# Fitting a minibinder to a phosphatase domain

How does a small, soluble protein cover a surface that mixes oily side chains with charged ones? It must fill hollows without crowding them, and make up for the water it strips from polar groups. The site here is largely helical and lies on a phosphotyrosine protein phosphatase I domain-containing protein from a Cytophagaceae bacterium.

The target sequence is: MKKNILIVCDNNTLYSKLAEAYFKKYAGHWKNIFSAGINIDSVLVSETLKVILAEDNLESTIDYTLKSVKEYNLNSFDYIIALTEQSFNDLKKELPEDRIILVNIETIRGQKMNSLESINDKIKLELFEFVKKGPIKRWLELN

The starting binder, with 66 residues and three helices, is: MSEEEKESFEEELQRIKEEIRFEVILAGIFIFAGDVTEEEIQSFYDNLPESAQKRFVEILKEFLKQ

Computed backbone of the complex, before any changes:
């Protein structure tokens, strides 16, 4: 059964929808990808998003309707990715911290000094065990 | 729209796209850590742009050193 992934940002107007489109392009065969915002009141979908998706021929991959996290059963997602510290902190009000993966676009945008800094500490342990497994190690040796 | 405004707009679009590609790569690492096969990793990797492919390998190698 394909895993369900929710990508969350503050408003669902640009970054979470764009991430949804790209992740569907790269992994949509194996994963179900959705996006939402913490607060969608009095905001509009970004015109920049529409331009980018048109340029990349990804217009059909997403629904331009803004979606709130309140519209979903958050426990139905296998992974929840927060793109901002604000959205991560707001999601912690509804879910245990270990259910949420923070990938902070503000930190990524500002510096590239340590890629591990954007990764939630609790997930790092799973990644350390995962990369030590034979299949991943063999894959890395071939690449 | 002036030529300068068009050029600045195009630069902003490319920056946004590169930022999101980076986020997708990091998210991919998290998502794949728990339940992926070697075949799924290969297919995800093959579909990434070349710059993202290099970064994906670098990130995984960094975790392997830990």

All structures and outcomes here are model predictions, and experiments might show otherwise. Each trial alters the template, the best design so far. Residues spelled out in full belong to the binder, and three-letter names such as Tyr15 belong to the target.

## Trial 1: isoleucine 20 to valine, glutamate 23 to alanine

In the first helix, isoleucine 20 rests against Tyr15, Leu18, Ala19 and Tyr22, and glutamate 23 against Val103, Ile105 and Ile108. Is the variant predicted to bind more tightly than the starting design?

Yes, much more tightly, and it becomes the template. Valine keeps the same neighbours, while alanine only grazes Leu83, Val103 and Ile108. Removing a charge from oily surroundings plausibly helps, though the two substitutions are not tested apart.

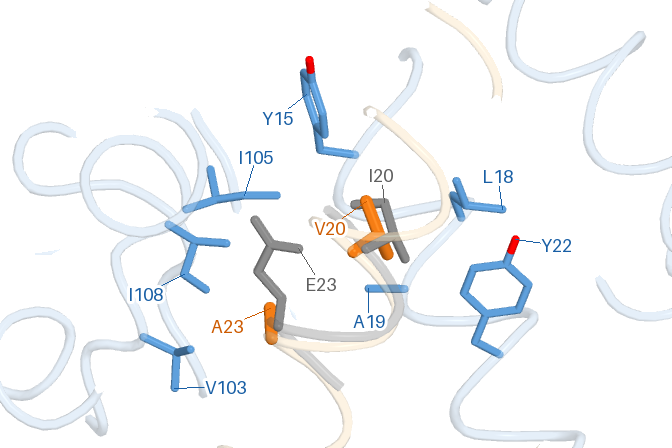
Isoleucine 20 to valine and glutamate 23 to alanine near Tyr15, Tyr22, Val103 and Ile108, with old side chains gray, new ones orange and target residues blue. Here and below, any dashes link polar atoms that lie close in one sampled model; the discussion ignores those that don't recur across predictions.

## Trial 2: glutamate 19 to leucine, alanine 23 to methionine

Glutamate 19 touches Ile105 and Ile108 and forms a salt bridge with Arg109, while alanine 23 makes only light contact. Do these substitutions raise, lower or preserve predicted binding?

They lower it sharply. Leucine keeps the neighbours but loses the salt bridge, and methionine presses on Leu83 and Val103. Either the lost charge pair or crowding could be responsible.

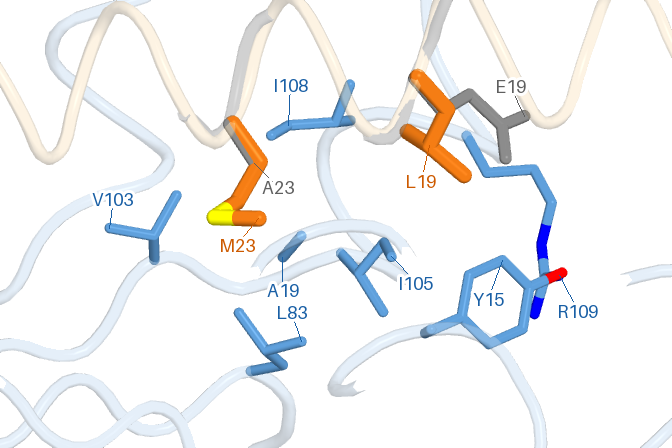
Glutamate 19 to leucine and alanine 23 to methionine, near Leu83, Val103, Ile105 and Arg109.

## Trial 3: lysine 17 to threonine, alanine 27 to glutamate

Lysine 17 lies along Tyr22 and Ile52 and pairs with Glu55 and Asp56. Alanine 27 touches Ile81. Is the change expected to enhance affinity, reduce it or be neutral?

It greatly reduces predicted affinity, and no reliable bound arrangement emerges. Threonine cannot supply the positive charge, and glutamate probably brings an acid against a hydrophobic strand.

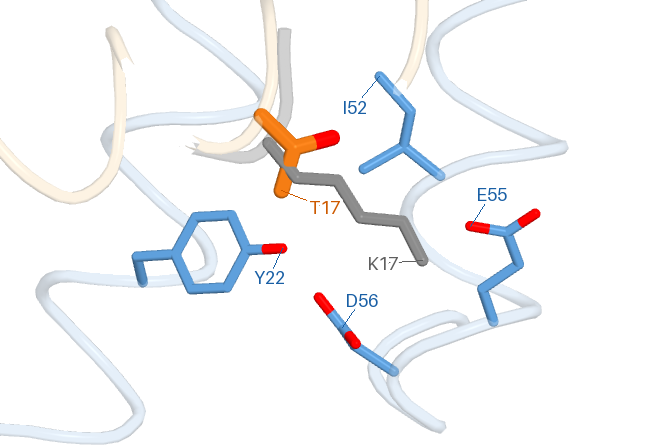
Lysine 17 to threonine, with Tyr22, Ile52, Glu55 and Asp56.

## Trial 4: valine 24 to tyrosine, phenylalanine 56 to glutamine

Valine 24 nestles among Ala19, Tyr22, Phe23 and Tyr26. Phenylalanine 56, in the third helix, meets Trp139. Could these substitutions weaken the interaction?

Yes, the predicted loss is large, and the binder's placement becomes uncertain. Tyrosine may be too big for the valine's niche, and glutamine gives up an aromatic contact.

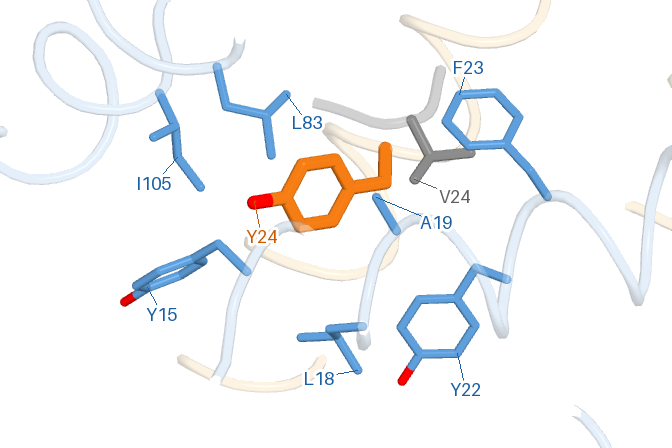
Valine 24 to tyrosine, with Ala19, Tyr22 and Phe23.

## Trial 5: glutamate 19 to leucine, leucine 64 to arginine

Glutamate 19 still pairs with Arg109 beside Ile105 and Ile108. Leucine 64, near the binder's end, touches Val131, Lys132, Lys137 and Leu140. Is this variant predicted to bind more tightly than the template?

Yes, and it becomes the template. Leucine 19 lies against both target isoleucines, a good chemical match, while arginine touches only Leu140. The Arg109 salt bridge appears dispensable, which points to methionine as the likelier problem in trial 2.

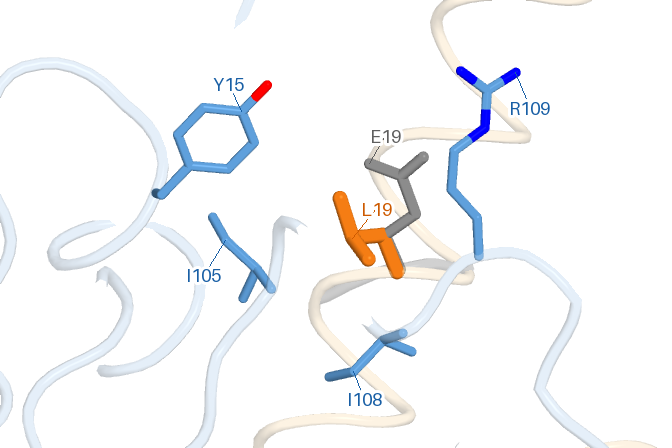
Glutamate 19 to leucine, with Ile105, Ile108 and Arg109.

## Trial 6: phenylalanine 30 to tyrosine, phenylalanine 63 to methionine

Phenylalanine 30 contacts Tyr79, Ile101, Ile123 and Leu127, and phenylalanine 63 contacts Leu116, Ile119, Leu127, Phe128 and Val131. Does the pair raise, lower or preserve computed binding?

It roughly preserves it, so the template stays. Tyrosine adds a hydrogen bond to Glu126, while methionine loses Ile119 and Leu127. Both may be tolerable replacements, or a gain may offset a loss.

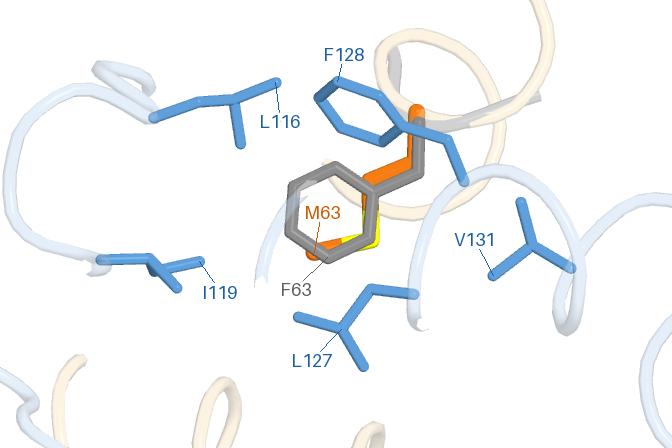
Phenylalanine 63 to methionine, with Leu116, Ile119, Leu127, Phe128 and Val131.

## Trial 7: phenylalanine 22 to aspartate, glutamine 42 to glutamate

Phenylalanine 22 covers Ile108 and Ser115. Glutamine 42, in the second helix, hydrogen-bonds to Trp139. Would the predictions class this change as affinity-enhancing, reducing or neutral?

They class it as strongly reducing. Aspartate touches only Ile108, and glutamate leaves Trp139 for Pro135. Both new charges sit against nonpolar residues, which probably repay little for the water they displace.

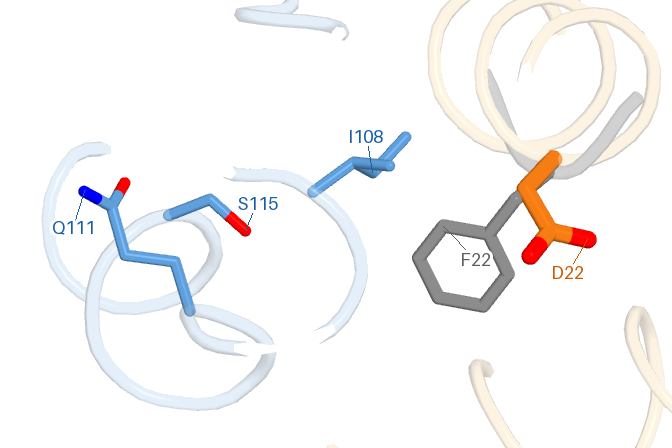
Phenylalanine 22 to aspartate, with Ile108, Gln111 and Ser115.

## Trial 8: glutamate 40 to isoleucine, asparagine 47 to phenylalanine

Glutamate 40 leans on Trp30 and forms a salt bridge with Lys31, while asparagine 47 touches Tyr26. Could these second-helix substitutions weaken the interaction?

Yes, they are predicted to weaken it greatly. Isoleucine keeps Trp30, and phenylalanine reaches Tyr22, Lys25 and Tyr26. The wider contact may not make up for the lost salt bridge, or the ring may itself fit poorly.

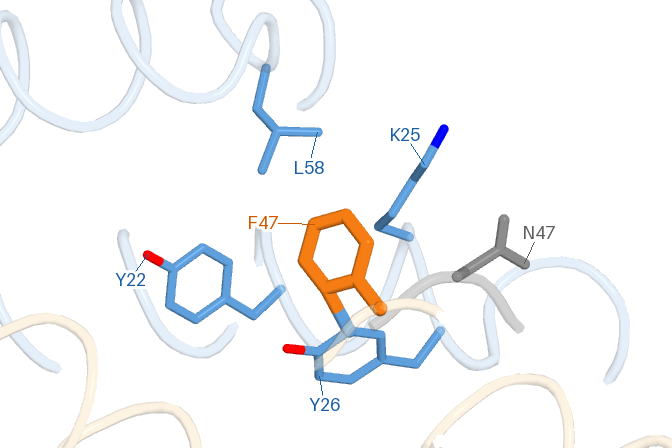
Asparagine 47 to phenylalanine, with Tyr22, Lys25 and Tyr26.

## Trial 9: glutamate 40 to aspartate, arginine 55 to proline

Glutamate 40 again starts against Trp30 and Lys31, while arginine 55 has no consistent target partner. Is this variant expected to bind more tightly than the template?

No, the prediction is for far weaker binding. The shorter aspartate keeps Trp30 but loses the Lys31 salt bridge. Proline touches Met113, but it lacks a backbone hydrogen-bond donor and may distort the third helix.

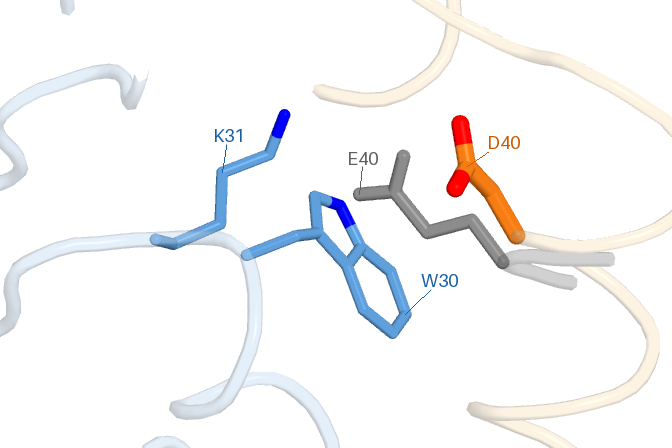
Glutamate 40 to aspartate, with Trp30 and Lys31.

## Trial 10: arginine 21 to glutamine, glycine 28 to alanine

Arginine 21 touches Tyr22, hydrogen-bonds to Tyr26 and pairs with Asp56. Glycine 28 scarcely reaches Phe23. Do these substitutions raise, lower or preserve predicted binding?

They raise it, and the variant becomes the template. Glutamine keeps both tyrosine contacts without the salt bridge, and alanine settles against Phe23. Its methyl group may fill a small gap and steady the helix, though glutamine could also contribute.

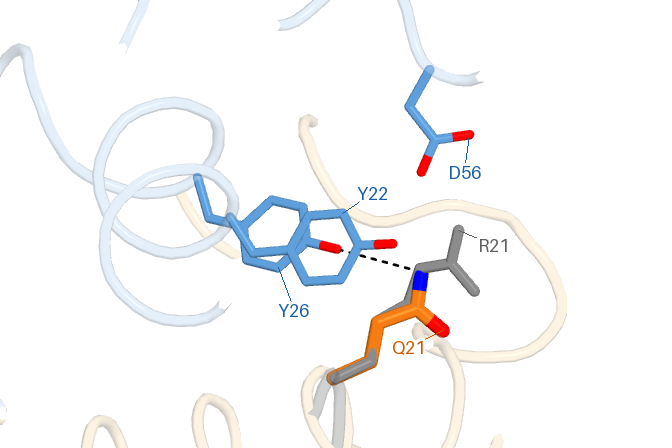
Arginine 21 to glutamine, with Tyr22, Tyr26 and Asp56.

## Trial 11: isoleucine 29 to alanine, serine 43 to glutamate

Isoleucine 29 touches Leu127, and serine 43 hydrogen-bonds to Trp30. Is the expected effect on affinity enhancing, reducing or neutral?

It is predicted to be reducing. Alanine still reaches Leu127, and glutamate hydrogen-bonds to both His29 and Trp30. The contacts alone do not explain the decline, although alanine offers less hydrophobic surface.

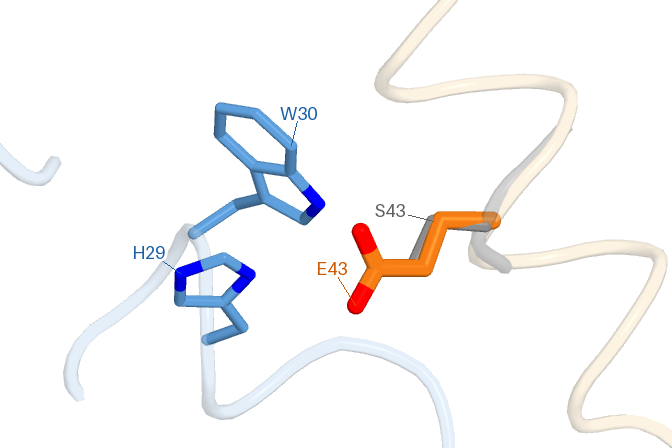
Serine 43 to glutamate, with His29 and Trp30.

## Trial 12: valine 20 to asparagine, isoleucine 29 to leucine

Valine 20 sits among Tyr15, Leu18, Ala19 and Tyr22, and isoleucine 29 rests on Leu127. Could this pair weaken the interaction?

Yes, modelled binding falls steeply. Leucine keeps Leu127, but asparagine loses Tyr15 and Ala19. A polar amide in a hydrophobic pocket is the likelier cause.

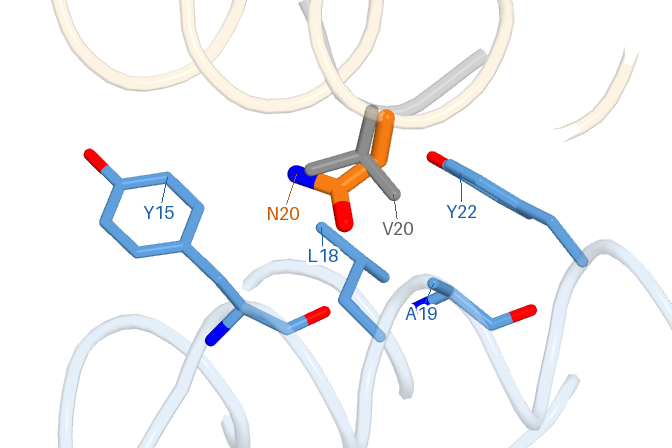
Valine 20 to asparagine, with Tyr15, Leu18, Ala19 and Tyr22.

## Trial 13: phenylalanine 44 to leucine, phenylalanine 63 to tryptophan

Phenylalanine 44 meets Tyr26, and phenylalanine 63 spans the patch formed by Leu116, Ile119, Leu127, Phe128 and Val131. Is the variant predicted to bind more tightly than the template?

No, much less tightly. Leucine touches Tyr26 and Ala27, while tryptophan retains only Leu116 and Leu127. The larger ring may not seat properly, and losing the ring at 44 may also cost something.

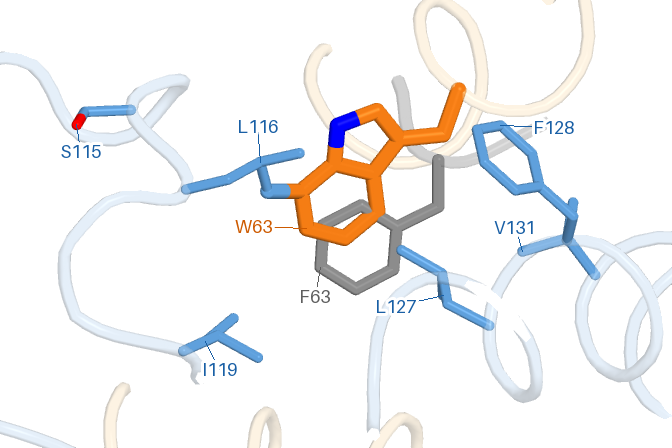
Phenylalanine 63 to tryptophan, with Leu116, Ile119, Leu127, Phe128 and Val131.

## Trial 14: alanine 28 to leucine, phenylalanine 63 to lysine

Alanine 28 abuts Phe23, and phenylalanine 63 occupies its patch from Leu116 to Val131. Do the substitutions raise, lower or preserve computed binding?

They lower it substantially. Leucine reaches Phe23 and Tyr26, possibly crowding them. Lysine keeps only Leu127 and Phe128, and its charge probably suits that oily surface poorly.

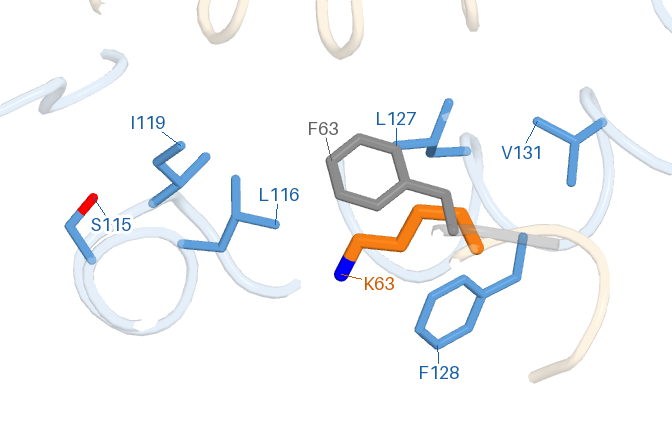
Phenylalanine 63 to lysine, with Leu116, Leu127, Phe128 and Val131.

## Trial 15: alanine 27 to serine, valine 57 to isoleucine

Alanine 27 touches Ile81, and valine 57 touches Trp139. Would the predictions call this change affinity-enhancing, reducing or neutral?

They call it about neutral, and the template stays. Serine keeps Ile81, while isoleucine keeps Trp139 and adds Leu140. Both changes in size are probably small enough to accommodate.

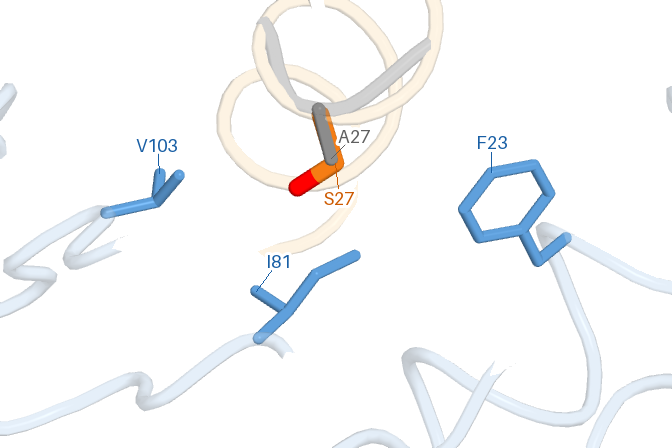
Alanine 27 to serine, with Phe23, Ile81 and Val103.

## Trial 16: phenylalanine 30 to tyrosine, phenylalanine 32 to methionine

Phenylalanine 30 lies against Tyr79, Ile101, Ile123 and Leu127, while phenylalanine 32 just brushes Ile136. Could these substitutions weaken the interaction?

That is unlikely, as predicted binding stays similar and the template is unchanged. Both new residues keep the old contacts, and tyrosine makes no hydrogen bond to Glu126 this time. Together with trial 6, this suggests the hydroxyl is tolerated but adds little.

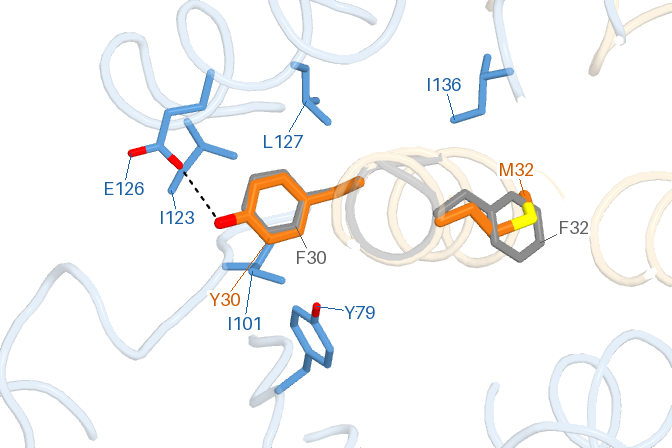
Phenylalanine 30 to tyrosine and phenylalanine 32 to methionine, with Tyr79, Ile101, Leu127 and Ile136.

## Trial 17: alanine 28 to phenylalanine, glutamine 42 to phenylalanine

Alanine 28 rests on Phe23, and glutamine 42 hydrogen-bonds to Trp139. Is this variant predicted to bind more tightly than the template?

No, less tightly. The ring at 28 meets Phe23 and Ala27, and the ring at 42 meets Ile136 and Trp139. The added packing may not repay the loss of two hydrogen bonds, one to Trp139 and one from glutamine 21 to Tyr26.

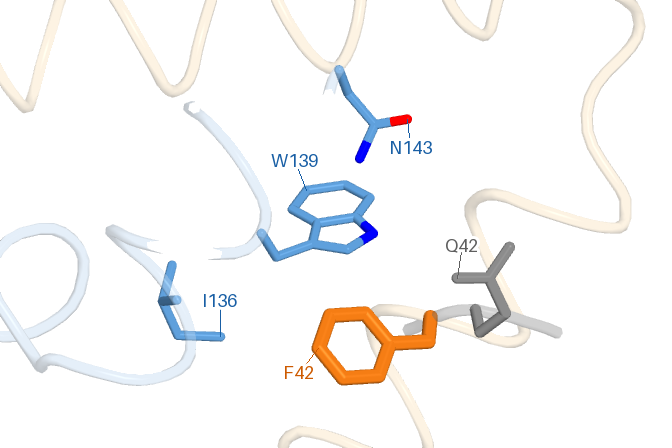
Glutamine 42 to phenylalanine, with Ile136, Trp139 and Asn143.

## Trial 18: asparagine 47 to isoleucine, arginine 64 to glutamate

Asparagine 47 touches Tyr26. Arginine 64 now pairs with Glu141 but also lies near the positive Lys137. Do the substitutions raise, lower or preserve predicted binding?

They lower it. Isoleucine touches Lys25 and Tyr26, and glutamate pairs with Lys137 in place of Glu141. The contacts offer no clear explanation, though both trials with a hydrophobic residue at 47 fare worse.

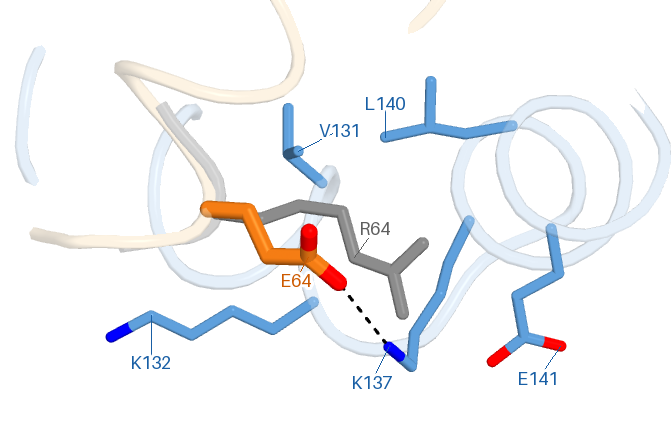
Arginine 64 to glutamate, with Lys137, Leu140 and Glu141.

## What this target wants from a binder

The best design comes from trial 10 and is predicted to bind far more tightly than the start, with a confidently modelled interface. It carries forward leucine 19, valine 20, glutamine 21, alanine 23, alanine 28 and arginine 64.

Its sequence is: MSEEEKESFEEELQRIKELVQFAVILAAIFIFAGDVTEEEIQSFYDNLPESAQKRFVEILKEFRKQ

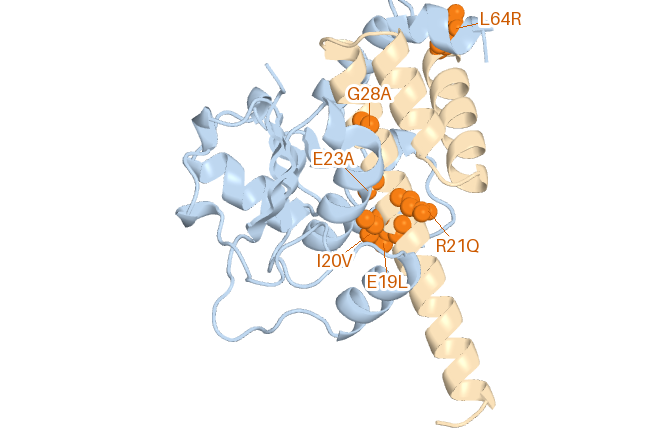
The final complex, with the target pale blue, the binder pale orange and side chains that differ from the start as orange spheres.

Because the substitutions come in pairs, preferences at single positions remain inferences. The predictions favor a closely fitted, mostly nonpolar first helix, with small residues at binder positions 23, 27 and 28, compact hydrophobic ones at 20 and 24, leucine at 19 and aromatic rings at 22 and 30. In the third helix they favor phenylalanine or methionine at 63, on the patch around Phe128, and keeping phenylalanine 56 against Trp139.

The favored designs also retain particular polar links: lysine 17 to Glu55 and Asp56, glutamine 21 to Tyr26, glutamate 40 to Lys31 and glutamine 42 to Trp139. The salt bridges originally made from positions 19 and 21 appear expendable.

The predictions disfavor charges against oily patches, an amide at 20, bulk at 23, 24 or 28, tryptophan at 63 and proline within the third helix. Throughout, they favor matching size and polarity to each pocket over simply adding contacts.